# Nanobody variants against a DUF302 protein

The starting design is a nanobody (VHH) that sits across the N-terminal strand and a neighbouring helix of its target, a DUF302 domain-containing protein from Campylobacterales.

Target sequence: MVYIEKSEKSVQEVVDKIQEIIPNYKFGVQHIHNIKETLISKGIDFKNECQVLDVCNPKVANEFLTTDMSLSSIMPCKISIYEEDGETLIAMNSLAQLVDDINPDLTDIAQTTQKTILEIIKEAI

Starting nanobody: QLQLVETGGGLVKPGGSLRLSCVVSGFTSGHNAMAWVRQAPGKELEWVSSINPTDGFAYYEDSVKGRFTISTDNAKNTLYLQMSSLKPEDTAVYYCARSRYFRHVDGIDHWGQGTQVTVSS

A model of the two together, with the target as the first chain:
Amino acid sequence: MVYIEKSEKSVQEVVDKIQEIIPNYKFGVQHIHNIKETLISKGIDFKNECQVLDVCNPKVANEFLTTDMSLSSIMPCKISIYEEDGETLIAMNSLAQLVDDINPDLTDIAQTTQKTILEIIKEAI
Amino acid sequence: QLQLVETGGGLVKPGGSLRLSCVVSGFTSGHNAMAWVRQAPGKELEWVSSINPTDGFAYYEDSVKGRFTISTDNAKNTLYLQMSSLKPEDTAVYYCARSRYFRHVDGIDHWGQGTQVTVSS
């Protein structure tokens, strides 16, 4: 399942708010991918704002990776903030489900981590 | 075609409990949340609770947190709302819904007929 939230803020306002509050949860934003800018730079006339944030808690990452390096295939966690039909939406894939599919021994940690990211999103929208 | 059928409503005294059930039939997708929403007489539709049926993660509106529990039984294609410590302000028609948005009524694309819950002495 993809969790989708709605915000009255612009895409950039949500991105800026996440960056402001995320350190309070011991996460950081490692990268921001501006999909609209990337597609335009490649000659595609893409009109909708879309920014993808790579977010990480280093302690959680270390725990996942020291147990099972194959989890690097679904890390860092991604928060997508995008424009659709004039609305600002925020999407995140279920980390708990992705981890359970790869290594169910780590599902409890993934559920806790997912809850934290969903709280970050709730505060920012 | 998706069908949602609610049952379990009724009259209950303050402090009482009810369990609402919603049988889900037809197409189901992993893209959407399942939710309970309610409408009191003369009031707007209010989101109550949502669950991701795949990972079981649940959220609650603040006024029902700690009193209501949303759950699913995927083997029976059934969504539940266990309500306890009921208050007169919980009186409403309760709808089972499918929603694109996890915590907002604007995302609802399907809902059932509703079931009446009345909390009164």
């Amino acid at each position: 399942m993809v969790y989708i939230e709605k915000s009255e803020k612009s895409v950039q306002e949500v991105v800026d708010k996440i960056q402001e509050i995320i350190p309070n949860y011991k996460f950081g934003v490692q990268h921001i991918h501006n999909i609209k800018e990337t597609l335009i730079s490649k000659g595609i006339d893409f009109k909708n704002e879309c920014q993808v944030l790579d977010v990480c808690n280093p302690k959680v990452a270390n725990e996942f990776l020291t147990t099972d390096m194959s989890l690097s295939s679904i890390m860092p966690c991604k928060i997508s903030i995008y424009e659709e039909d004039g609305e600002t939406l925020i999407a995140m894939n279920s980390l708990a489900q992705l981890v359970d599919d790869i290594n169910p021994d780590l599902t409890d940690i993934a559920q806790t981590t997912q809850k934290t990211i969903l709280e970050i999103i709730k505060e920012a929208i | 075609q998706l069908q949602l059928v609610e049952t379990g409503g009724g009259l209950v005294k303050p402090g009482g409990s009810l369990r609402l059930s919603c049988v889900v039939s037809g197409f189901t997708s992993g893209h959407n949340a399942m939710a309970w929403v309610r409408q009191a007489p003369g009031k707007e539709l209010e989101w109550v609770s949502s669950i991701n049926p795949t990972d079981g993660f649940a959220y609650y509106e603040d006024s029902v947190k700690g009193r209501f529990t949303i759950s699913t039984d995927n083997a029976k294609n059934t969504l539940y709302l266990q309500m306890s410590s009921l208050k007169p302000e919980d009186t409403a028609v309760y709808y089972c819904a499918r929603s694109r948005y996890f915590r907002h009524v604007d995302g609802i694309d399907h809902w059932g007929q509703g079931t009446q819950v009345t909390v009164s002495s």

All structures and binding outcomes here are computed, and none is measured. Numbering runs sequentially along each chain, not by an antibody scheme.

CDR3 follows the strand, where binder F102 pairs its backbone with target I4. Binder R100, R103 and D106 form salt bridges with target E84, E5 and K6, respectively. In CDR2, N52 and D55 hydrogen-bond to target Y3, while F57 and Y59 rest against the helix around target L118.

Each mutant is built on and compared with the incumbent, the best design so far. All swaps are in the binder.

## F102Y

F102Y ranks worse than the starting design, which stays the incumbent. The CDR3 phenylalanine lies against target Y3 while its backbone bonds to target I4. Tyrosine adds only a hydroxyl, which may be hard to accommodate there, but the mutant cannot be placed reliably, so no new contacts explain the result.

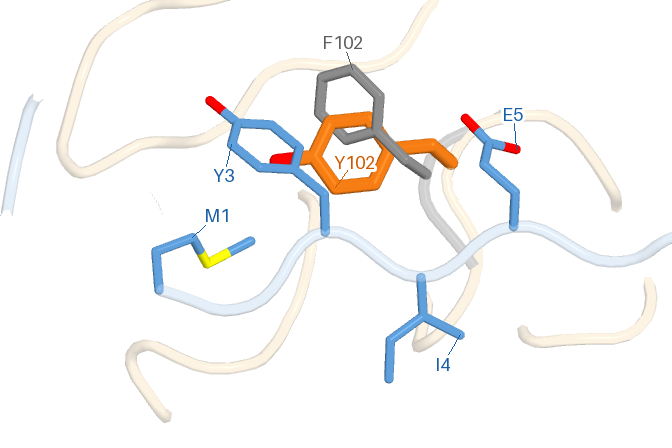
F102Y beside target M1, Y3, I4 and E5, with the old side chain gray, the new one orange and target residues blue. Each close-up shows one of several predicted models, with close polar atoms joined by dashes; the discussion ignores those that don't recur across predictions.

## Y59W

With Y59W, predicted binding is improved, and the swap is kept. In CDR2, tyrosine touches target L118 and hydrogen-bonds to E119. Tryptophan gives up that bond but spreads across target K115, L118 and E119, while binder D55 gains a backbone hydrogen bond to target Q111. Broader coverage of the helix plausibly outweighs the lost bond.

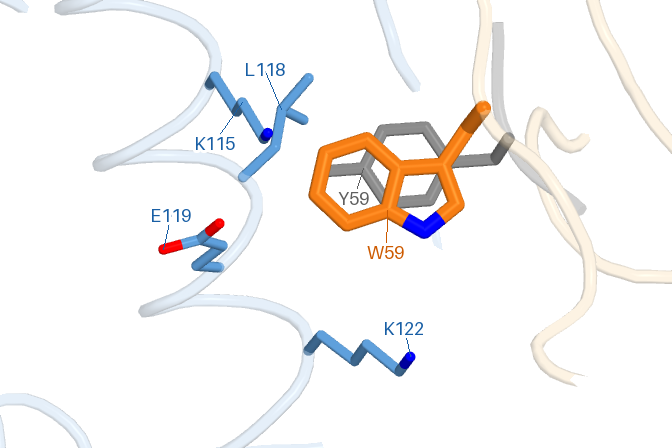
Y59W with target K115, L118, E119 and K122.

## H31N

H31N ranks better and becomes the incumbent. The CDR1 histidine only grazes target M1 and V2, whereas asparagine settles against both and hydrogen-bonds to the V2 backbone. A compact amide seems to suit the exposed main chain at the start of the strand.

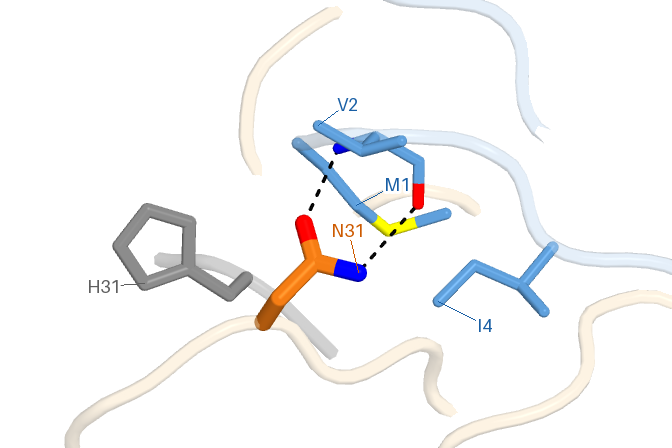
H31N near target M1, V2 and I4.

## R103W

R103W improves predicted binding and is carried forward. The CDR3 arginine forms a salt bridge with target E5, bonds to the L118 backbone and leans on K122. Tryptophan instead makes a backbone hydrogen bond to target E5 and nestles among E5, L118, I121, K122 and I125. Binder Y101 and F102 also gain contact with target E5, although binder D62 loses its salt bridge to target K122. Covering the hydrophobic side of the helix probably compensates for the lost charge pairs.

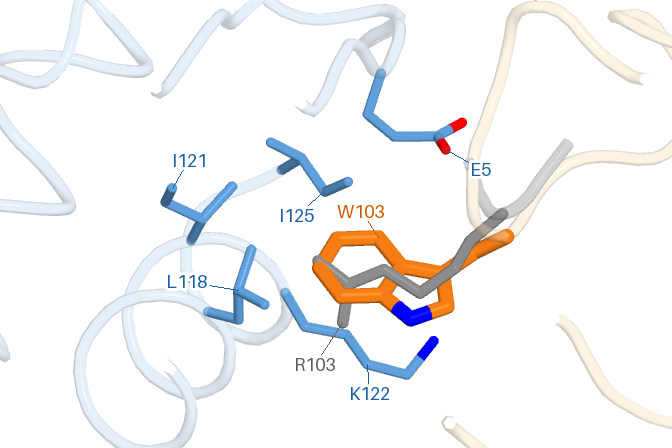
R103W among target E5, L118, I121, K122 and I125.

## N32Y

N32Y leaves predicted binding essentially unchanged and is not adopted. Either residue at this CDR1 position merely brushes target M1, so the larger ring apparently finds no additional surface to cover.

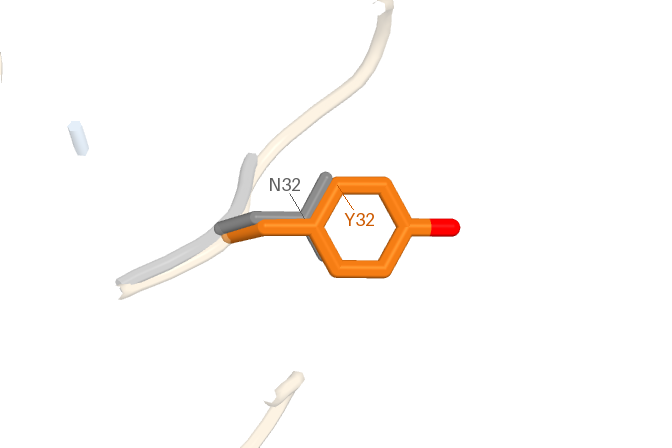
N32Y, with no target residue near enough to be drawn.

## N52D

The N52D mutant ranks worse, so the incumbent stands. Aspartate keeps asparagine's contacts with target M1 and Y3, including the hydrogen bond to Y3, and adds a bond to the M1 backbone. However, its CDR2 neighbour D55 loses its hydrogen bonds to target Y3, S94 and Q114. A second negative charge so close by may push D55 out of place, costing more than the new bond supplies.

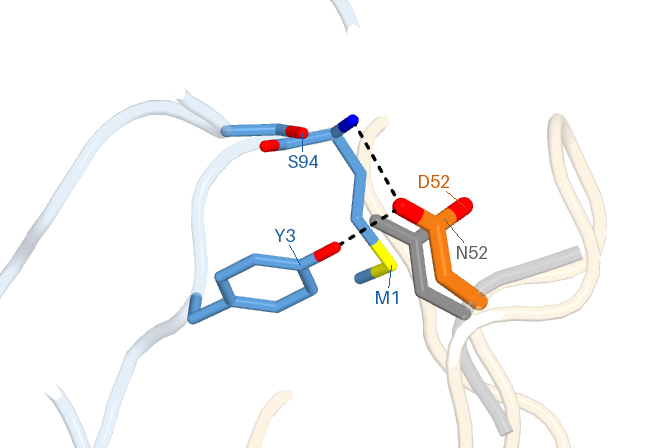
N52D alongside target M1, Y3 and S94.

## A33F+W59S

Together, A33F+W59S rank better, and both swaps enter the incumbent. In CDR1, alanine touches only target M1, while phenylalanine also reaches Y3. In CDR2, the tryptophan, by now lying over target L118, E119 and K122, gives way to a serine that scarcely reaches K122. Binder T54 gains contact with target M1 and Q97, and binder F102 loses its M1 contact and its backbone bond to target E5. Better packing at the strand may outweigh the retreat from the helix, but this comparison cannot divide the credit.

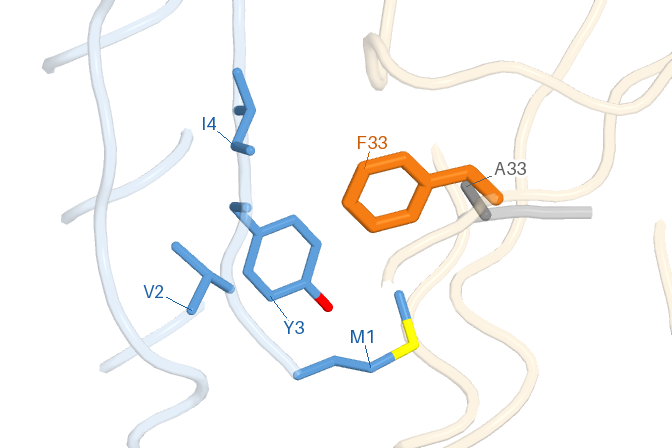
A33F with target M1, V2, Y3 and I4.

## F33A+W103R

Predicted binding is reduced by F33A+W103R, and neither swap is kept. Alanine loses the ring's contact with target Y3. Arginine restores the salt bridge to target E5, but leaves I121 and I125 and brings its positive charge near K122. Hydrophobic contact shrinks at both positions, so either could be responsible on this evidence alone.

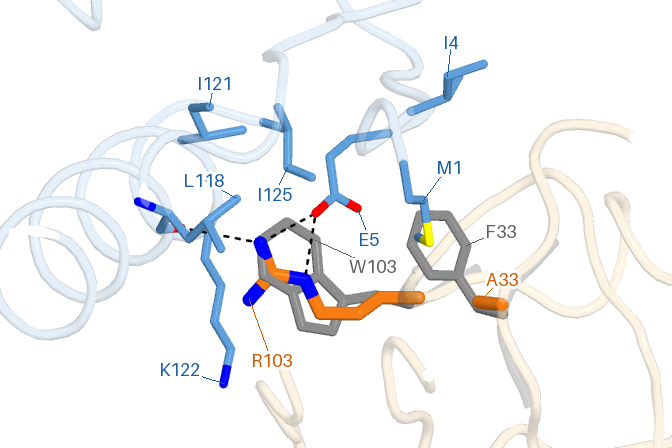
F33A+W103R with target M1, I4, E5, L118, I121, K122 and I125.

## N31F+W103D

N31F+W103D ranks far worse and is set aside. The mutant has no dependable modelled placement, so only the old contacts offer clues. Phenylalanine cannot reproduce asparagine's side-chain bond to the target V2 backbone, and aspartate would put a negative charge near target E5 while uncovering the helix. Their separate costs are unknown.

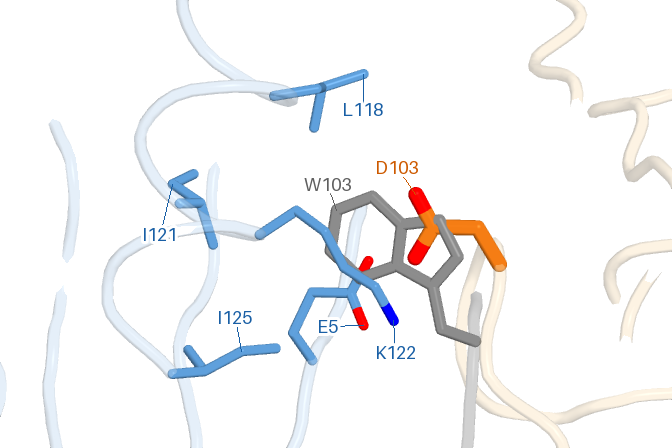
W103D with target E5, L118, I121, K122 and I125.

## T54S

T54S ranks about the same, and threonine stays. In CDR2, it touches target M1 and Q97, while serine, a methyl group smaller, retains only M1. The Q97 contact therefore appears to contribute little.

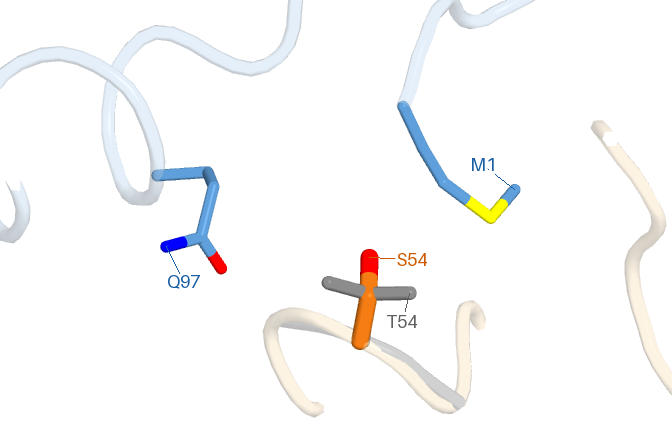
T54S near target M1 and Q97.

## W103R

On its own, W103R leaves predicted binding about level, and the incumbent keeps tryptophan. Arginine again gives up target I121 and I125 and sits near the like-charged K122, but it pairs with E5 and bonds to the L118 backbone. Binder Y60 and D62 also gain a backbone hydrogen bond and a salt bridge, respectively, to target K122.

These polar gains may balance the lost packing, so tryptophan's earlier advantage seems to depend on the surrounding sequence. This mutant differs from F33A+W103R only at position 33, which points to F33A as the cause of that pair's decline.

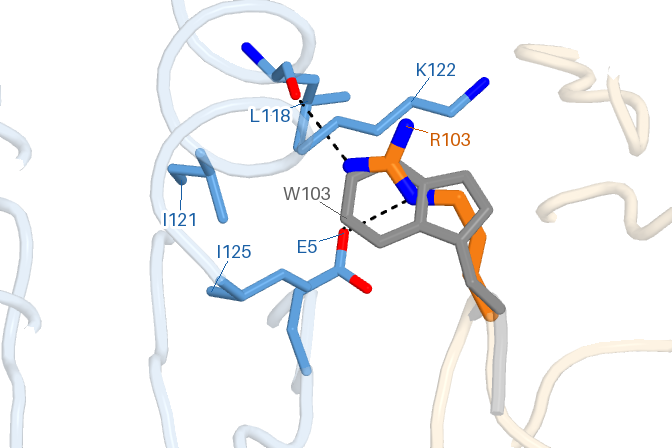
W103R beside target E5, L118, I121, K122 and I125.

## F57Y

Predicted binding is effectively unchanged with F57Y, which is not taken forward. Both rings at this CDR2 position rest against target Y3, K115 and L118. The hydroxyl gains no hydrogen bond to the target and seems simply to be tolerated.

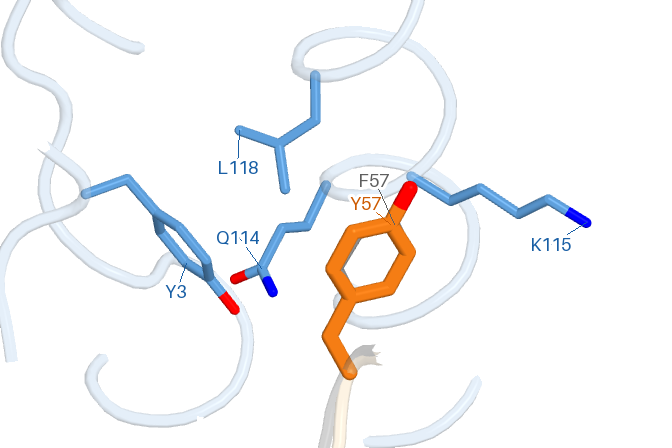
F57Y among target Y3, Q114, K115 and L118.

## W103E

W103E greatly reduces predicted binding, leaving the incumbent in place. Glutamate retains the backbone bond to target E5 and forms a salt bridge with K122, but abandons L118, I121 and I125 and places its carboxylate near that of E5. Binder Y101 and H104 lose contact with target E5, as they also do with arginine. Since arginine is tolerated, repulsion from E5 on top of the lost packing is a likely explanation.

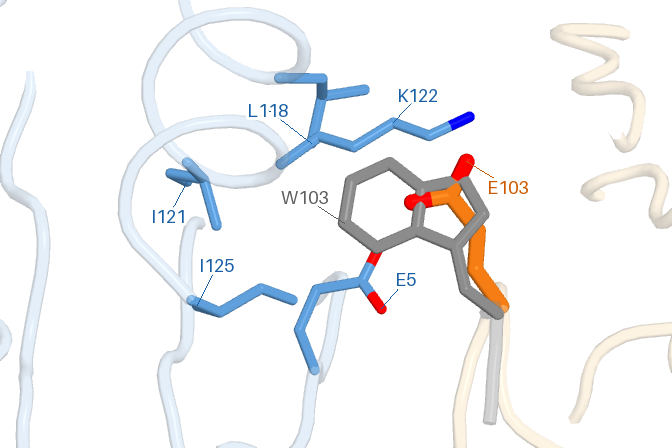
W103E with target E5, L118, I121, K122 and I125.

## F33Y+W103R

The F33Y+W103R mutant ranks far worse and is dropped. Tyrosine keeps the ring contacts with target M1 and Y3 and adds hydrogen bonds to the backbone of V2, Y3 and I4. Arginine trades helix coverage for the target E5 salt bridge, much as before.

Because W103R alone is neutral, F33Y is implicated, at least alongside arginine. The contacts do not explain the loss, though burying a hydroxyl may cost more than its new bonds return.

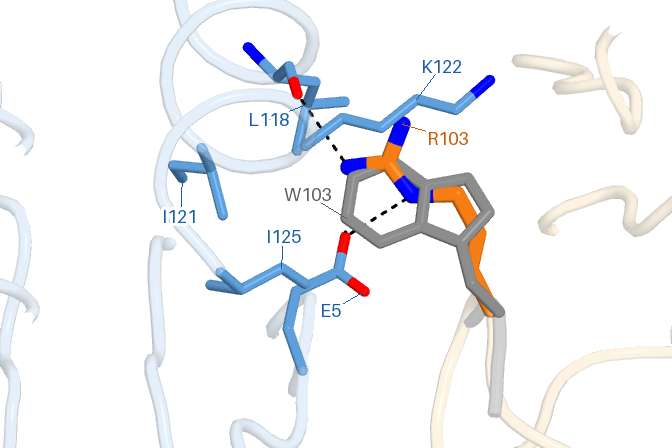
W103R among target E5, L118, I121, K122 and I125.

## F33Y+D55H

With F33Y+D55H, predicted binding is sharply reduced, and the incumbent holds. Tyrosine again lies against target M1 and Y3, adding bonds to the V2 and Y3 backbone. Histidine loses aspartate's hydrogen bonds to target Y3, S94 and Q114, and instead meets A96, Q97 and D100, bonding to Q97. Losing that network plausibly hurts, but F33Y is already suspect, so the cost of D55H cannot be separated.

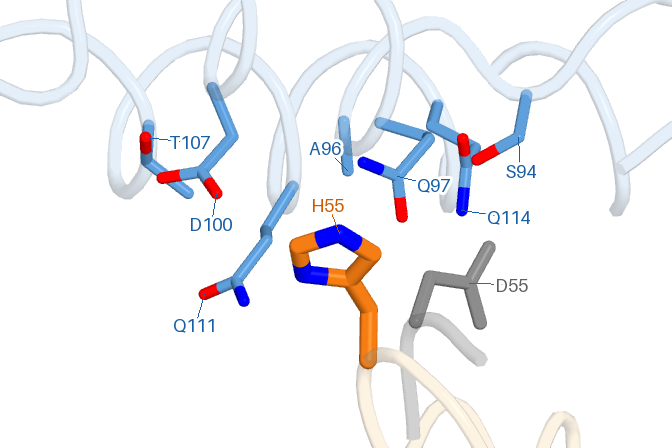
D55H with target S94, A96, Q97, D100 and Q114 among the residues drawn.

## The final design

The best design overall is H31N+A33F+Y59S+R103W relative to the start. It ranks far better than the starting nanobody, and its interface is predicted with confidence.

Final nanobody: QLQLVETGGGLVKPGGSLRLSCVVSGFTSGNNFMAWVRQAPGKELEWVSSINPTDGFASYEDSVKGRFTISTDNAKNTLYLQMSSLKPEDTAVYYCARSRYFWHVDGIDHWGQGTQVTVSS

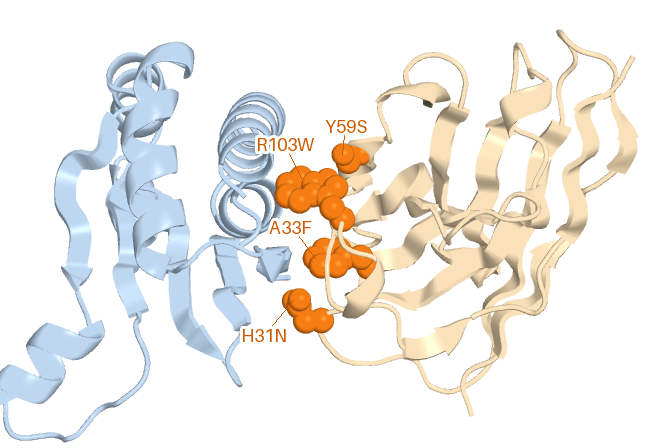
The final complex, with the target pale blue, the binder pale orange and side chains that differ from the start as orange spheres.

## What this target wants from a binder

The predictions favor a close fit along the target's N-terminal strand. Binder position 31 suits a small amide that bonds to the target V2 backbone, and positions 33 and 102 suit phenylalanine against target Y3. Every mutant with tyrosine at either of those two positions ranks worse, as does the one returning 33 to alanine.

In CDR2, the predictions favor neutral N52 beside D55, preserving the aspartate's bonds to target Y3, S94 and Q114. Position 54 accepts threonine or serine, and 57 accepts phenylalanine or tyrosine. Tryptophan outranks tyrosine at 59, yet serine serves there alongside F33.

At binder position 103, tryptophan covers the target's hydrophobic helix surface, and arginine paired with target E5 does about as well in the final background. Binder Y101 and H104 also line the strand, and R100 and D106 pair with target E84 and K6, though none of these binder positions is varied.

The changes to avoid, by these predictions, are an acid at 103 or 52, an added hydroxyl on the rings at 33 or 102, and swaps that disturb the D55 network, even when they bring new hydrogen bonds of their own.